Substitutions in a nanobody directed at a Flavobacteriaceae transcription elongation factor

The target is a transcription elongation factor from Flavobacteriaceae: MTTKKLLLQACKDNVEKRITDYRNEMALLAEAIENNDKESEDGDGGNGKLLNDIEKNAGYLNEALKTRDFLAQINPNSTHTTAALGSIVKTETIVFYLSTSVGQIEIENEIYYAISLQSPIGMLLKGKSKTDSFTFNDKKYTVVDIL

The starting nanobody, numbered sequentially along its chain, is: QVQLQESGGGLVQAGGSLRLSCAASGGTSSISVMAWFRQAPGKAREFAAGIDIPLDDTDYEDSVKGRFTISRDNAKNTMYLQMNSLKPEDTAVYYCAALKGSPDLSSLGEFYVDYWGKGTQVTVSS

Co-folded model of the target and the binder:
């Protein structure tokens, strides 16, 4: 029903999809190792590369799981006057949702940019209030509302 | 600190090809997406092509689909952009970008970039 509940759910759905994708990729890599024939030329780098890829995906999976747990702590019923976790920050041109960096979310024909407070743009927004301004990539933005 | 260095830009006639490279160094283990953005004169930086590193998935802006190919050499931590059938409209500064976190490739934009390269000029003459 509320915009913040829809935004938070969209972020959660995005992270769950990434968790699933990483798990599926790791399963495919594990299957490839089991099926790999030991050919001299290929075996030299084949299983070594596959094992490295599994380890990297496990790292990405672990980070996605931490993000899922982080999102569970956000209160979608809170209201804000300064830019903080779980707030919507409106500028004259762009609307941000401060949660995690999952991308653009469209709700009722309005686009929200879901960003992390740890990102370069999130760090600029942190603590800003209505009428404050900031510059990002050589463009000036002014905060017109915070929810 | 991740450092990105582009190369391969230059002047080319319409219909020609160029290959851009972006070498990544520093603490790259946290990078989940690498991408090319471009900035035409008087315009914002816009997404052109991206690659999701763990999933080996790619996406392209509509105007470059079929002409541009993004690829990556894992051993060298180097990303490439093969640009074929170049048009004058492709004239821009091309920036290598690296992203932490894992935004959906279909939603990439400048707000999600954690590290930028310095850019390389591509000029396509008619």
């Amino acid at each position: 029903m509320t915009t913040k509940k829809l935004l938070l759910q969209a972020c959660k759905d995005n992270v769950e999809k990434r968790i699933t994708d990483y798990r599926n990729e790791m399963a495919l890599l594990a299957e490839a190792i089991e099926n790999n024939d030991k050919e001299s030329e290929d075996g030299d780098g084949g299983n070594g590369k596959l094992l490295n890829d599994i380890e990297k995906n496990a790292g990405y999976l672990n980070e996605a799981l931490k993000t899922r747990d982080f999102l569970a702590q956000i209160n979608p019923n809170s209201t804000h006057t300064t830019a903080a976790l779980g707030s919507i920050v409106k500028t004259e041109t762009i609307v941000f949702y401060l949660s995690t960096s999952v991308g653009q979310i469209e709700i009722e024909n309005e686009i929200y940019y879901a960003i992390s407070l740890q990102s370069p743009i999130g760090m600029l927004l942190k603590g800003k209030s209505k009428t404050d301004s900031f510059t990002f990539n050589d463009k000036k933005y002014t905060v017109v509302d915070i929810l | 600190q991740v450092q990105l260095q582009e190369s391969g830009g230059g002047l080319v006639q319409a219909g020609g090809s160029l290959r851009l490279s972006c070498a990544a160094s520093g603490g790259t283990s946290s990078i989940s997406v690498m991408a090319w953005f471009r900035q035409a004169p008087g315009k914002a930086r816009e997404f052109a092509a991206g690659i999701d590193i763990p999933l080996d998935d790619t996406d392209y802006e509509d105007s470059v689909k079929g002409r541009f190919t993004i690829s990556r050499d894992n051993a060298k931590n180097t990303m490439y952009l093969q640009m074929n059938s170049l048009k004058p409209e492709d004239t821009a500064v091309y920036y290598c970008a690296a992203l932490k976190g894992s935004p959906d490739l279909s939603s990439l934009g400048e707000f999600y970039v954690d590290y930028w390269g310095k850019g390389t000029q591509v000029t396509v003459s008619s």

All structures are computed models of the target with its binder, and all outcomes are predictions drawn from them, not measurements.

Round 1. The binder substitutions are V to I at position 33 in CDR1 and S to T at position 107 in CDR3. V33 has no lasting target contact, while S107 rests against target Q104. The variant ranks better, and both substitutions are carried forward. T107 adds a hydrogen bond to the backbone of target Q104, and binder D104 forms a backbone hydrogen bond with target V102. Since I33 stays out of contact, threonine is the likelier contributor.

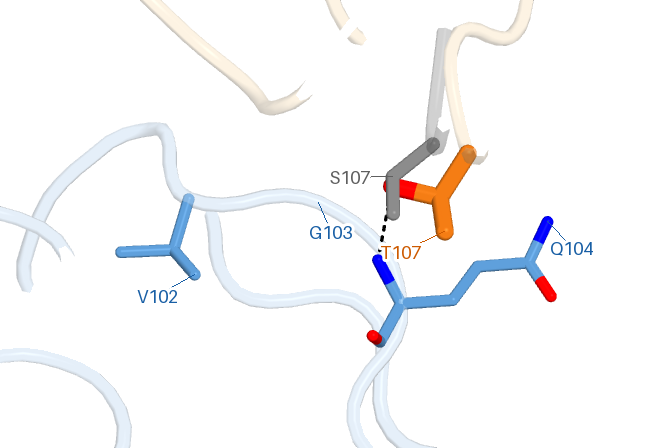
S to T at position 107 beside target V102, G103 and Q104, with the old side chain gray, the new one orange and target residues blue. Dashes in these pictures mark polar contacts in a single prediction; the text goes by what most predictions agree on, which may be fewer bonds.

Round 2. The substitutions are P to A at position 54, T to D at position 107 and V to G at position 113. P54, in CDR2, lies against target Y22 and Y60, T107 bonds to target Q104, and V113 grazes target P120. The predicted effect is strongly negative. A54 still reaches both tyrosines, but the hydrogen bonds to target Q104 and V102 disappear, which suggests a looser hold on that strand.

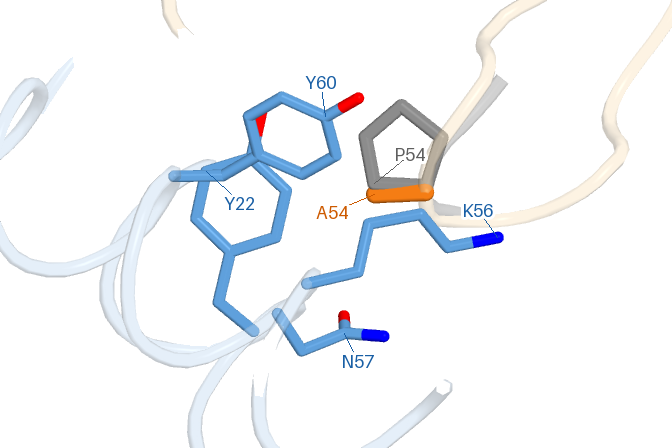
P to A at position 54, with target Y22, K56, N57 and Y60.

Round 3. S to W at position 32 accompanies F to I at position 111. S32 touches target Y60, and F111 sits in a hydrophobic patch of target I94, F96, Y113, I121, F136 and Y141. The ranking is essentially unchanged, and neither substitution is kept. I111 retains only target Y113, I121 and F136, whereas W32 spreads over target R18, Y22, E63 and A64. Gains at one site may offset losses at the other.

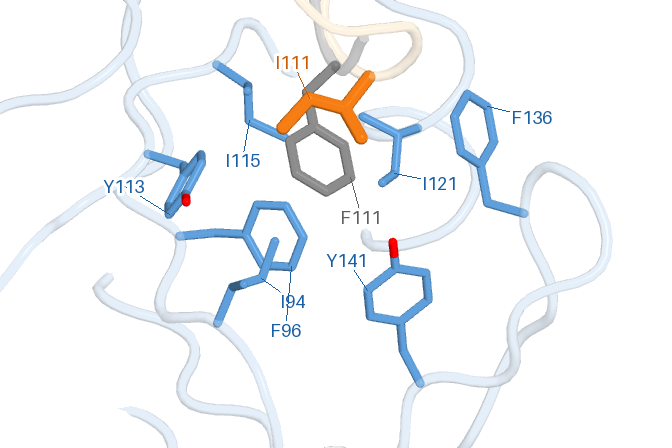
F to I at position 111, with target I94, F96, Y113, I121, F136 and Y141.

Round 4. This round combines L to I at position 55, G to Y at position 101 and S to T at position 102. L55 covers target D21, Y22 and E25, G101 brushes target S101, and S102 touches target R18 and hydrogen-bonds to target Y22. The variant is a poorer predicted binder. Y101 reaches target Y60 and E63, but I55 and T102 make little contact, and the bonds to target V102 and Q104 are lost. These losses probably outweigh what the tyrosine adds.

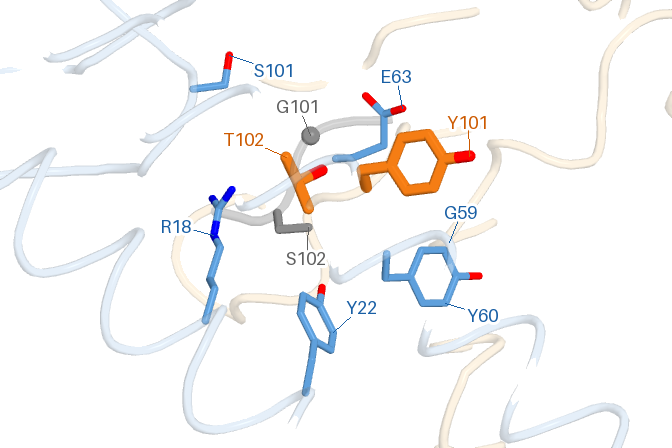
S to T at position 102 and G to Y at position 101, with target R18, Y22, Y60, E63 and S101.

Round 5. P to W at position 54 is paired with F to D at position 111. P54 contacts target Y22 and Y60, and F111 occupies the hydrophobic patch. The variant ranks far worse. The model cannot place it reliably, so its contacts are unknown. Burying a carboxylate among nonpolar side chains is a plausible cause, although the bulky tryptophan may contribute.

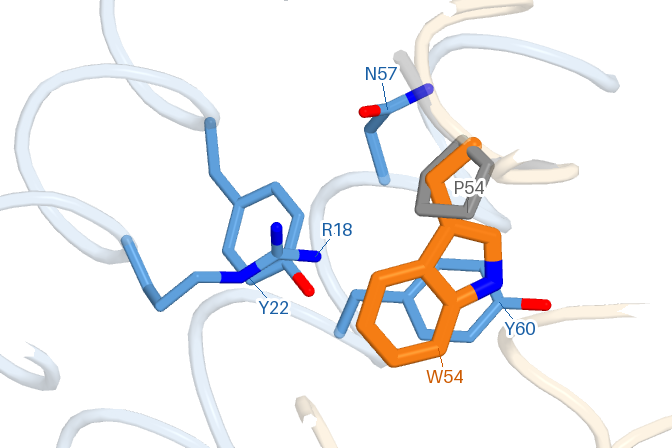
P to W at position 54, laid onto the earlier design's pose, with target R18, Y22, N57 and Y60.

Round 6. The substitutions are G to S at position 101 and Y to E at position 112. G101 lightly touches target S101, while Y112 lies across target S101, G103, Y113, A114 and I115 and bonds to the backbone there. The modelled interface improves, making this the best design so far. E112 keeps only target G103, but binder S101 hydrogen-bonds to target S101, T107 bonds to the backbone of target V102 and Q104, and framework R45 meets target N137. Removing the ring may let CDR3 settle better along the strand.

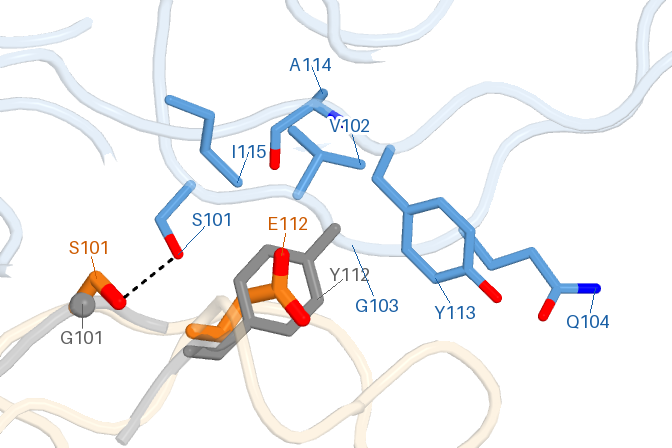
Y to E at position 112 and G to S at position 101, with target S101 through Q104 and Y113 through I115.

Round 7. S to F at position 102 comes with P to K at position 103. S102 engages target R18 and Y22, and P103 leans on target V102. The pair is predicted to impair binding. K103 bonds to the backbone of target V102, but F102 only skims the serine's partners, and binder L55 leaves target D21 and Y22. A large ring with no hydroxyl seems ill suited to this polar site.

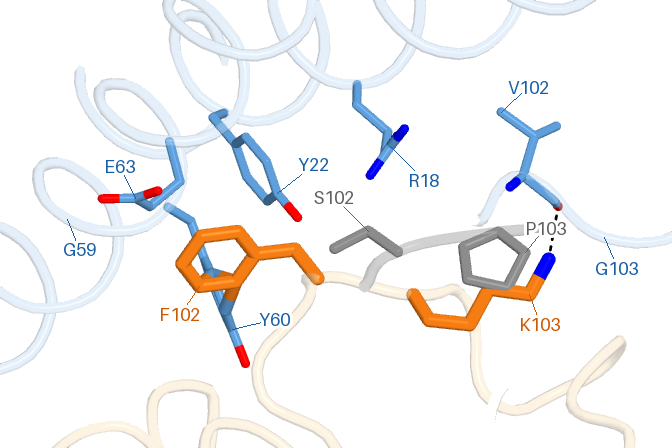
S to F at position 102 and P to K at position 103, with target R18, Y22, Y60 and V102.

Round 8. The substitutions are P to L at position 103 and T to H at position 107. P103 touches target V102, and T107 bonds to the backbone of target V102 and Q104. The variant ranks worse. L103 preserves the proline's contact, while H107 holds target Q104 but not V102. Binder S101 also loses its hydrogen bond and S102 its packing against target R18, so the larger side chains may displace the loop.

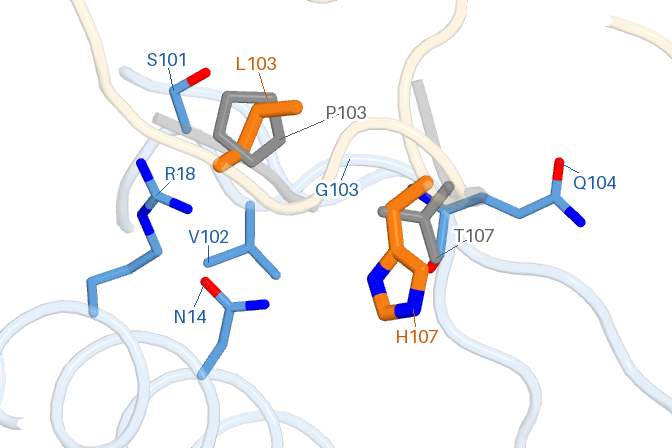
T to H at position 107 and P to L at position 103, with target N14, R18 and S101 through Q104.

Round 9. This round combines I to W at position 53, P to F at position 54 and S to Y at position 102. I53 grazes target Y60, P54 contacts target Y22 and Y60, and S102 engages target R18 and Y22. The modelled interface deteriorates. The binder shifts, leaving W53 without a stable partner, F54 on target K56 and Y102 against target R18, Y60 and E63. The salt bridge from binder D52 to target R18 breaks, perhaps because the added rings crowd the helices.

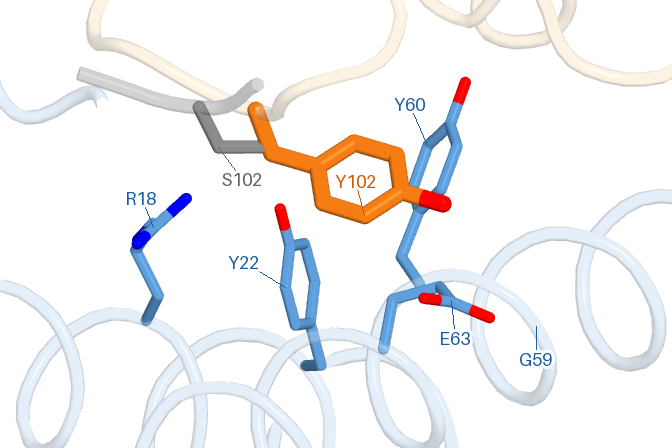
S to Y at position 102, with target R18, Y22, G59, Y60 and E63.

Round 10. The substitutions are S to L at position 32, D to L at position 104 and G to R at position 109. S32 touches target Y60, D104 brushes target N14 and K17, and G109 has no consistent partner. The variant is a better predicted binder and becomes the best design so far. L32 keeps target Y60, L104 restores the backbone bond with target V102, and R109, T107 and E112 all engage target Y113. Nonpolar packing and backbone pairing may outweigh the like charges of R109 and target K139, though no substitution can be credited alone.

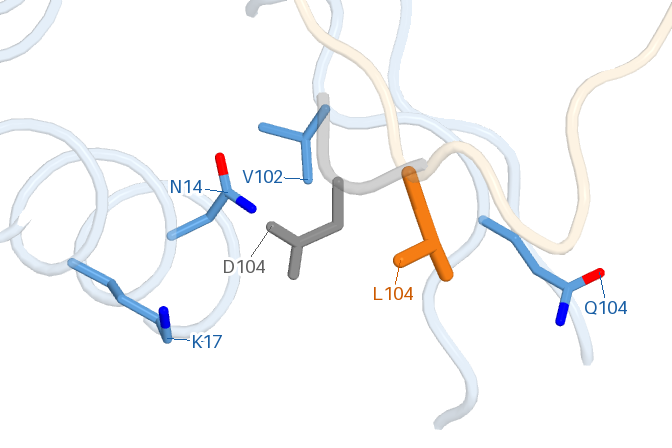
D to L at position 104, with target N14, K17, V102 and Q104.

Round 11. T to P at position 107 is paired with F to G at position 111. T107 contacts target Q104 and Y113, and F111 fills the hydrophobic patch. The predicted effect is strongly negative, and no dependable binding geometry emerges. Glycine offers the patch no side chain, and proline constrains the loop and removes a backbone donor, so either could be responsible.

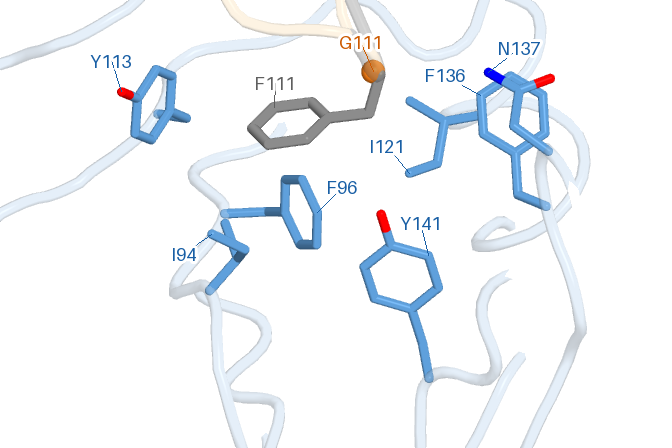
F to G at position 111, laid onto the earlier design's pose, with target I94, F96, Y113, I121 and F136.

Round 12. This round combines D to T at position 52, S to H at position 101 and D to G at position 114. D52 forms the salt bridge with target R18, binder S101 grazes target S101, and D114 skims target S119 and P120. The variant is a far poorer predicted binder, and its placement is uncertain. Losing the charge opposite R18 is the simplest explanation, although the other substitutions could reshape CDR3.

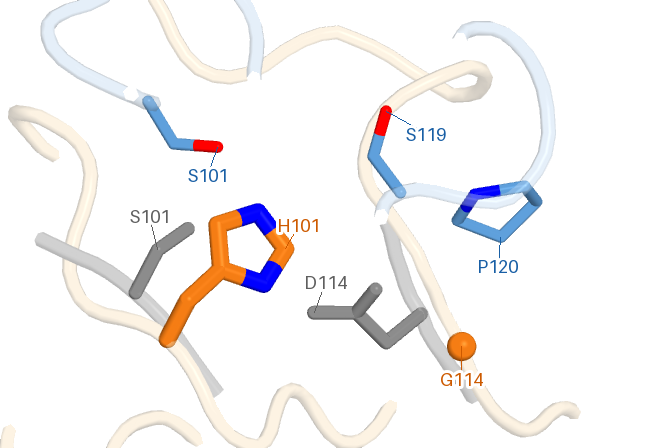
S to H at position 101 and D to G at position 114, with target S101, S119 and P120.

Round 13. The substitutions are L to S at position 32, L to Y at position 55 and S to Y at position 102. L32 rests on target Y60, L55 covers target D21 and Y22, and S102 now bonds to target R18. The modelled interface deteriorates sharply. In a shifted pose, S32 loses contact, Y55 moves to target E25 and N57, and Y102 meets target R18 and Y22 without a hydrogen bond. The tyrosines may be too large for the previous arrangement.

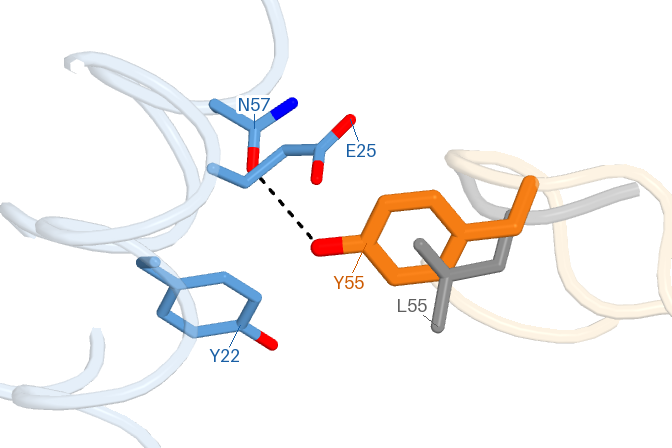
L to Y at position 55, with the old binder laid onto the new pose beside target Y22, E25 and N57.

Round 14. P to L at position 54 accompanies E to L at position 112. P54 lies against target Y22 and Y60, and E112 against target Y113. The variant ranks far worse. The binder shifts, with L54 keeping only target Y22 and L112 touching target G103. Binder D52 loses its salt bridge and L55 its packing, suggesting that the rigid proline helps to position its neighbours.

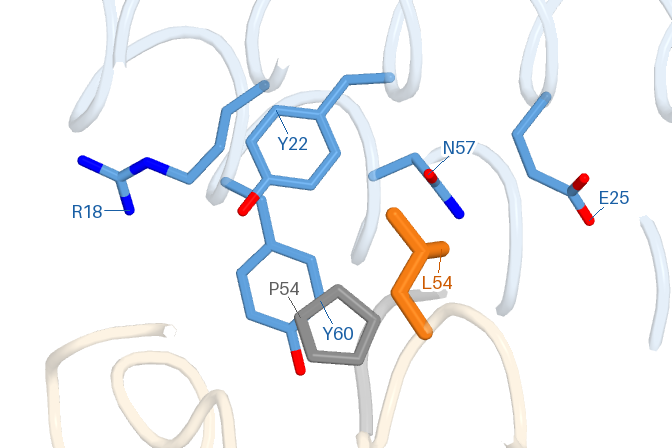
P to L at position 54, with target R18, Y22, E25, N57 and Y60.

Round 15. The substitutions are P to F at position 103 and F to G at position 111. P103 lightly touches target S101, V102 and G103, and F111 sits in the hydrophobic patch. Together they are predicted to impair binding severely. The binder docks differently, with F103 just reaching target P120 and G111 near target K56. This is consistent with F111 acting as an anchor.

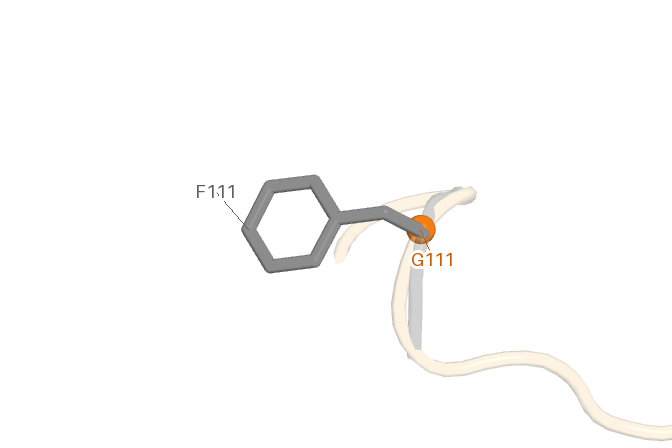
F to G at position 111, with the old binder laid onto the new pose and no target residue close enough to draw.

Round 16. This round combines T to I at position 28, L to D at position 104 and E to Q at position 112. T28 has no lasting contact, L104 pairs with the backbone of target V102, and E112 touches target Y113. The predicted effect is negative. I28 and Q112 match the contacts of their predecessors, but D104 loses the backbone bond and T107 its bond to target Y113. Aspartate makes that backbone bond in round 1, so any advantage of leucine probably depends on the surrounding loop.

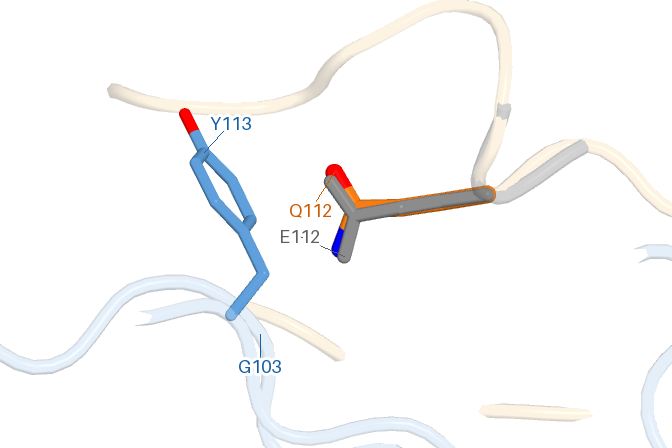
E to Q at position 112, with target G103 and Y113.

Round 17. The substitutions are P to M at position 54, S to K at position 101 and D to I at position 114. P54 contacts target Y22 and Y60, binder S101 brushes target S101, and D114 grazes target S119 and P120. The result is a much poorer predicted binder. M54 keeps both tyrosines, K101 reaches target V102 and G103, and I114 meets target S119. However, the pose shifts, and losing the binder's D52 salt bridge and L55 packing probably costs more than these contacts return.

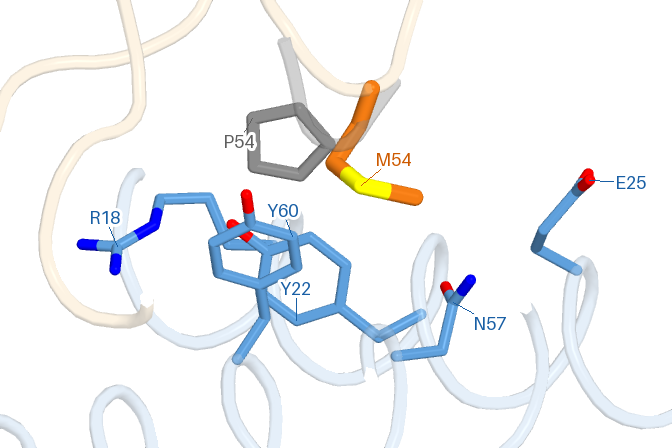
P to M at position 54, with target R18, Y22, E25, N57 and Y60.

Round 18. I to L at position 53 is paired with L to R at position 55. I53 skims target Y60, and L55 lies on target D21 and Y22. The variant ranks worse. L53 behaves like the isoleucine, but R55 only grazes target R18, and the binder's D52 salt bridge and L104 backbone bond disappear. Replacing a nonpolar contact with a positive charge beside R18 is the likely cause.

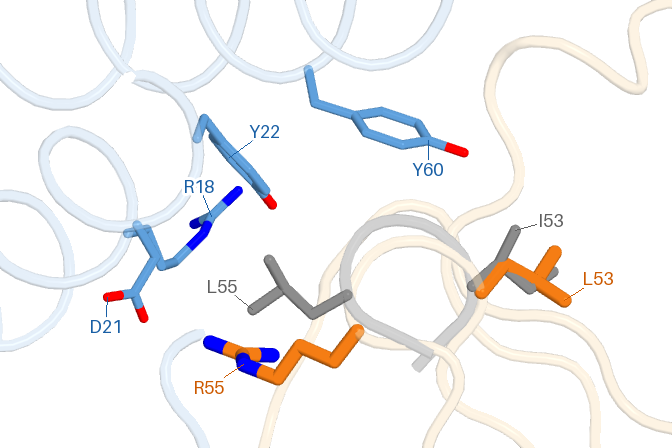
L to R at position 55 and I to L at position 53, with target R18, D21, Y22 and Y60.

The best design overall carries the substitutions of rounds 1, 6 and 10, ranks far better than the start and has a confidently modelled interface. Its sequence is: QVQLQESGGGLVQAGGSLRLSCAASGGTSSILIMAWFRQAPGKAREFAAGIDIPLDDTDYEDSVKGRFTISRDNAKNTMYLQMNSLKPEDTAVYYCAALKSSPLLSTLREFEVDYWGKGTQVTVSS

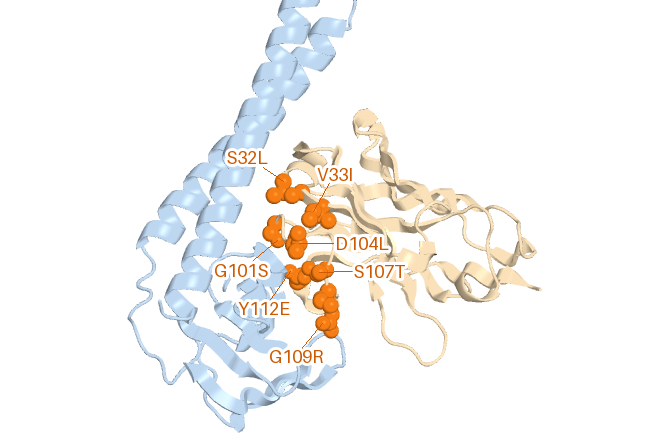
The whole final complex, with the target pale blue, the binder pale orange and side chains that differ from the start as orange spheres.

The predictions favor a binder that holds the target's helices, its V102 to Q104 strand and its hydrophobic patch together, although every positional preference is inferred from combined substitutions. On the helices, they favor acidic D52 opposite target R18, compact P54 against target Y22 and Y60, leucines at positions 32 and 55, and small, polar S102. Along the strand and around target Y113, they favor backbone hydrogen bonds from L104 and T107, accompanied by binder S101, R109 and E112. The patch calls for a large hydrophobic residue at position 111, with phenylalanine covering more of it than isoleucine. The predictions disfavor glycine or aspartate at 111, aromatic rings at 102, replacement of D52, P54, L55 or T107, and new contacts gained at the expense of the salt bridge to target R18.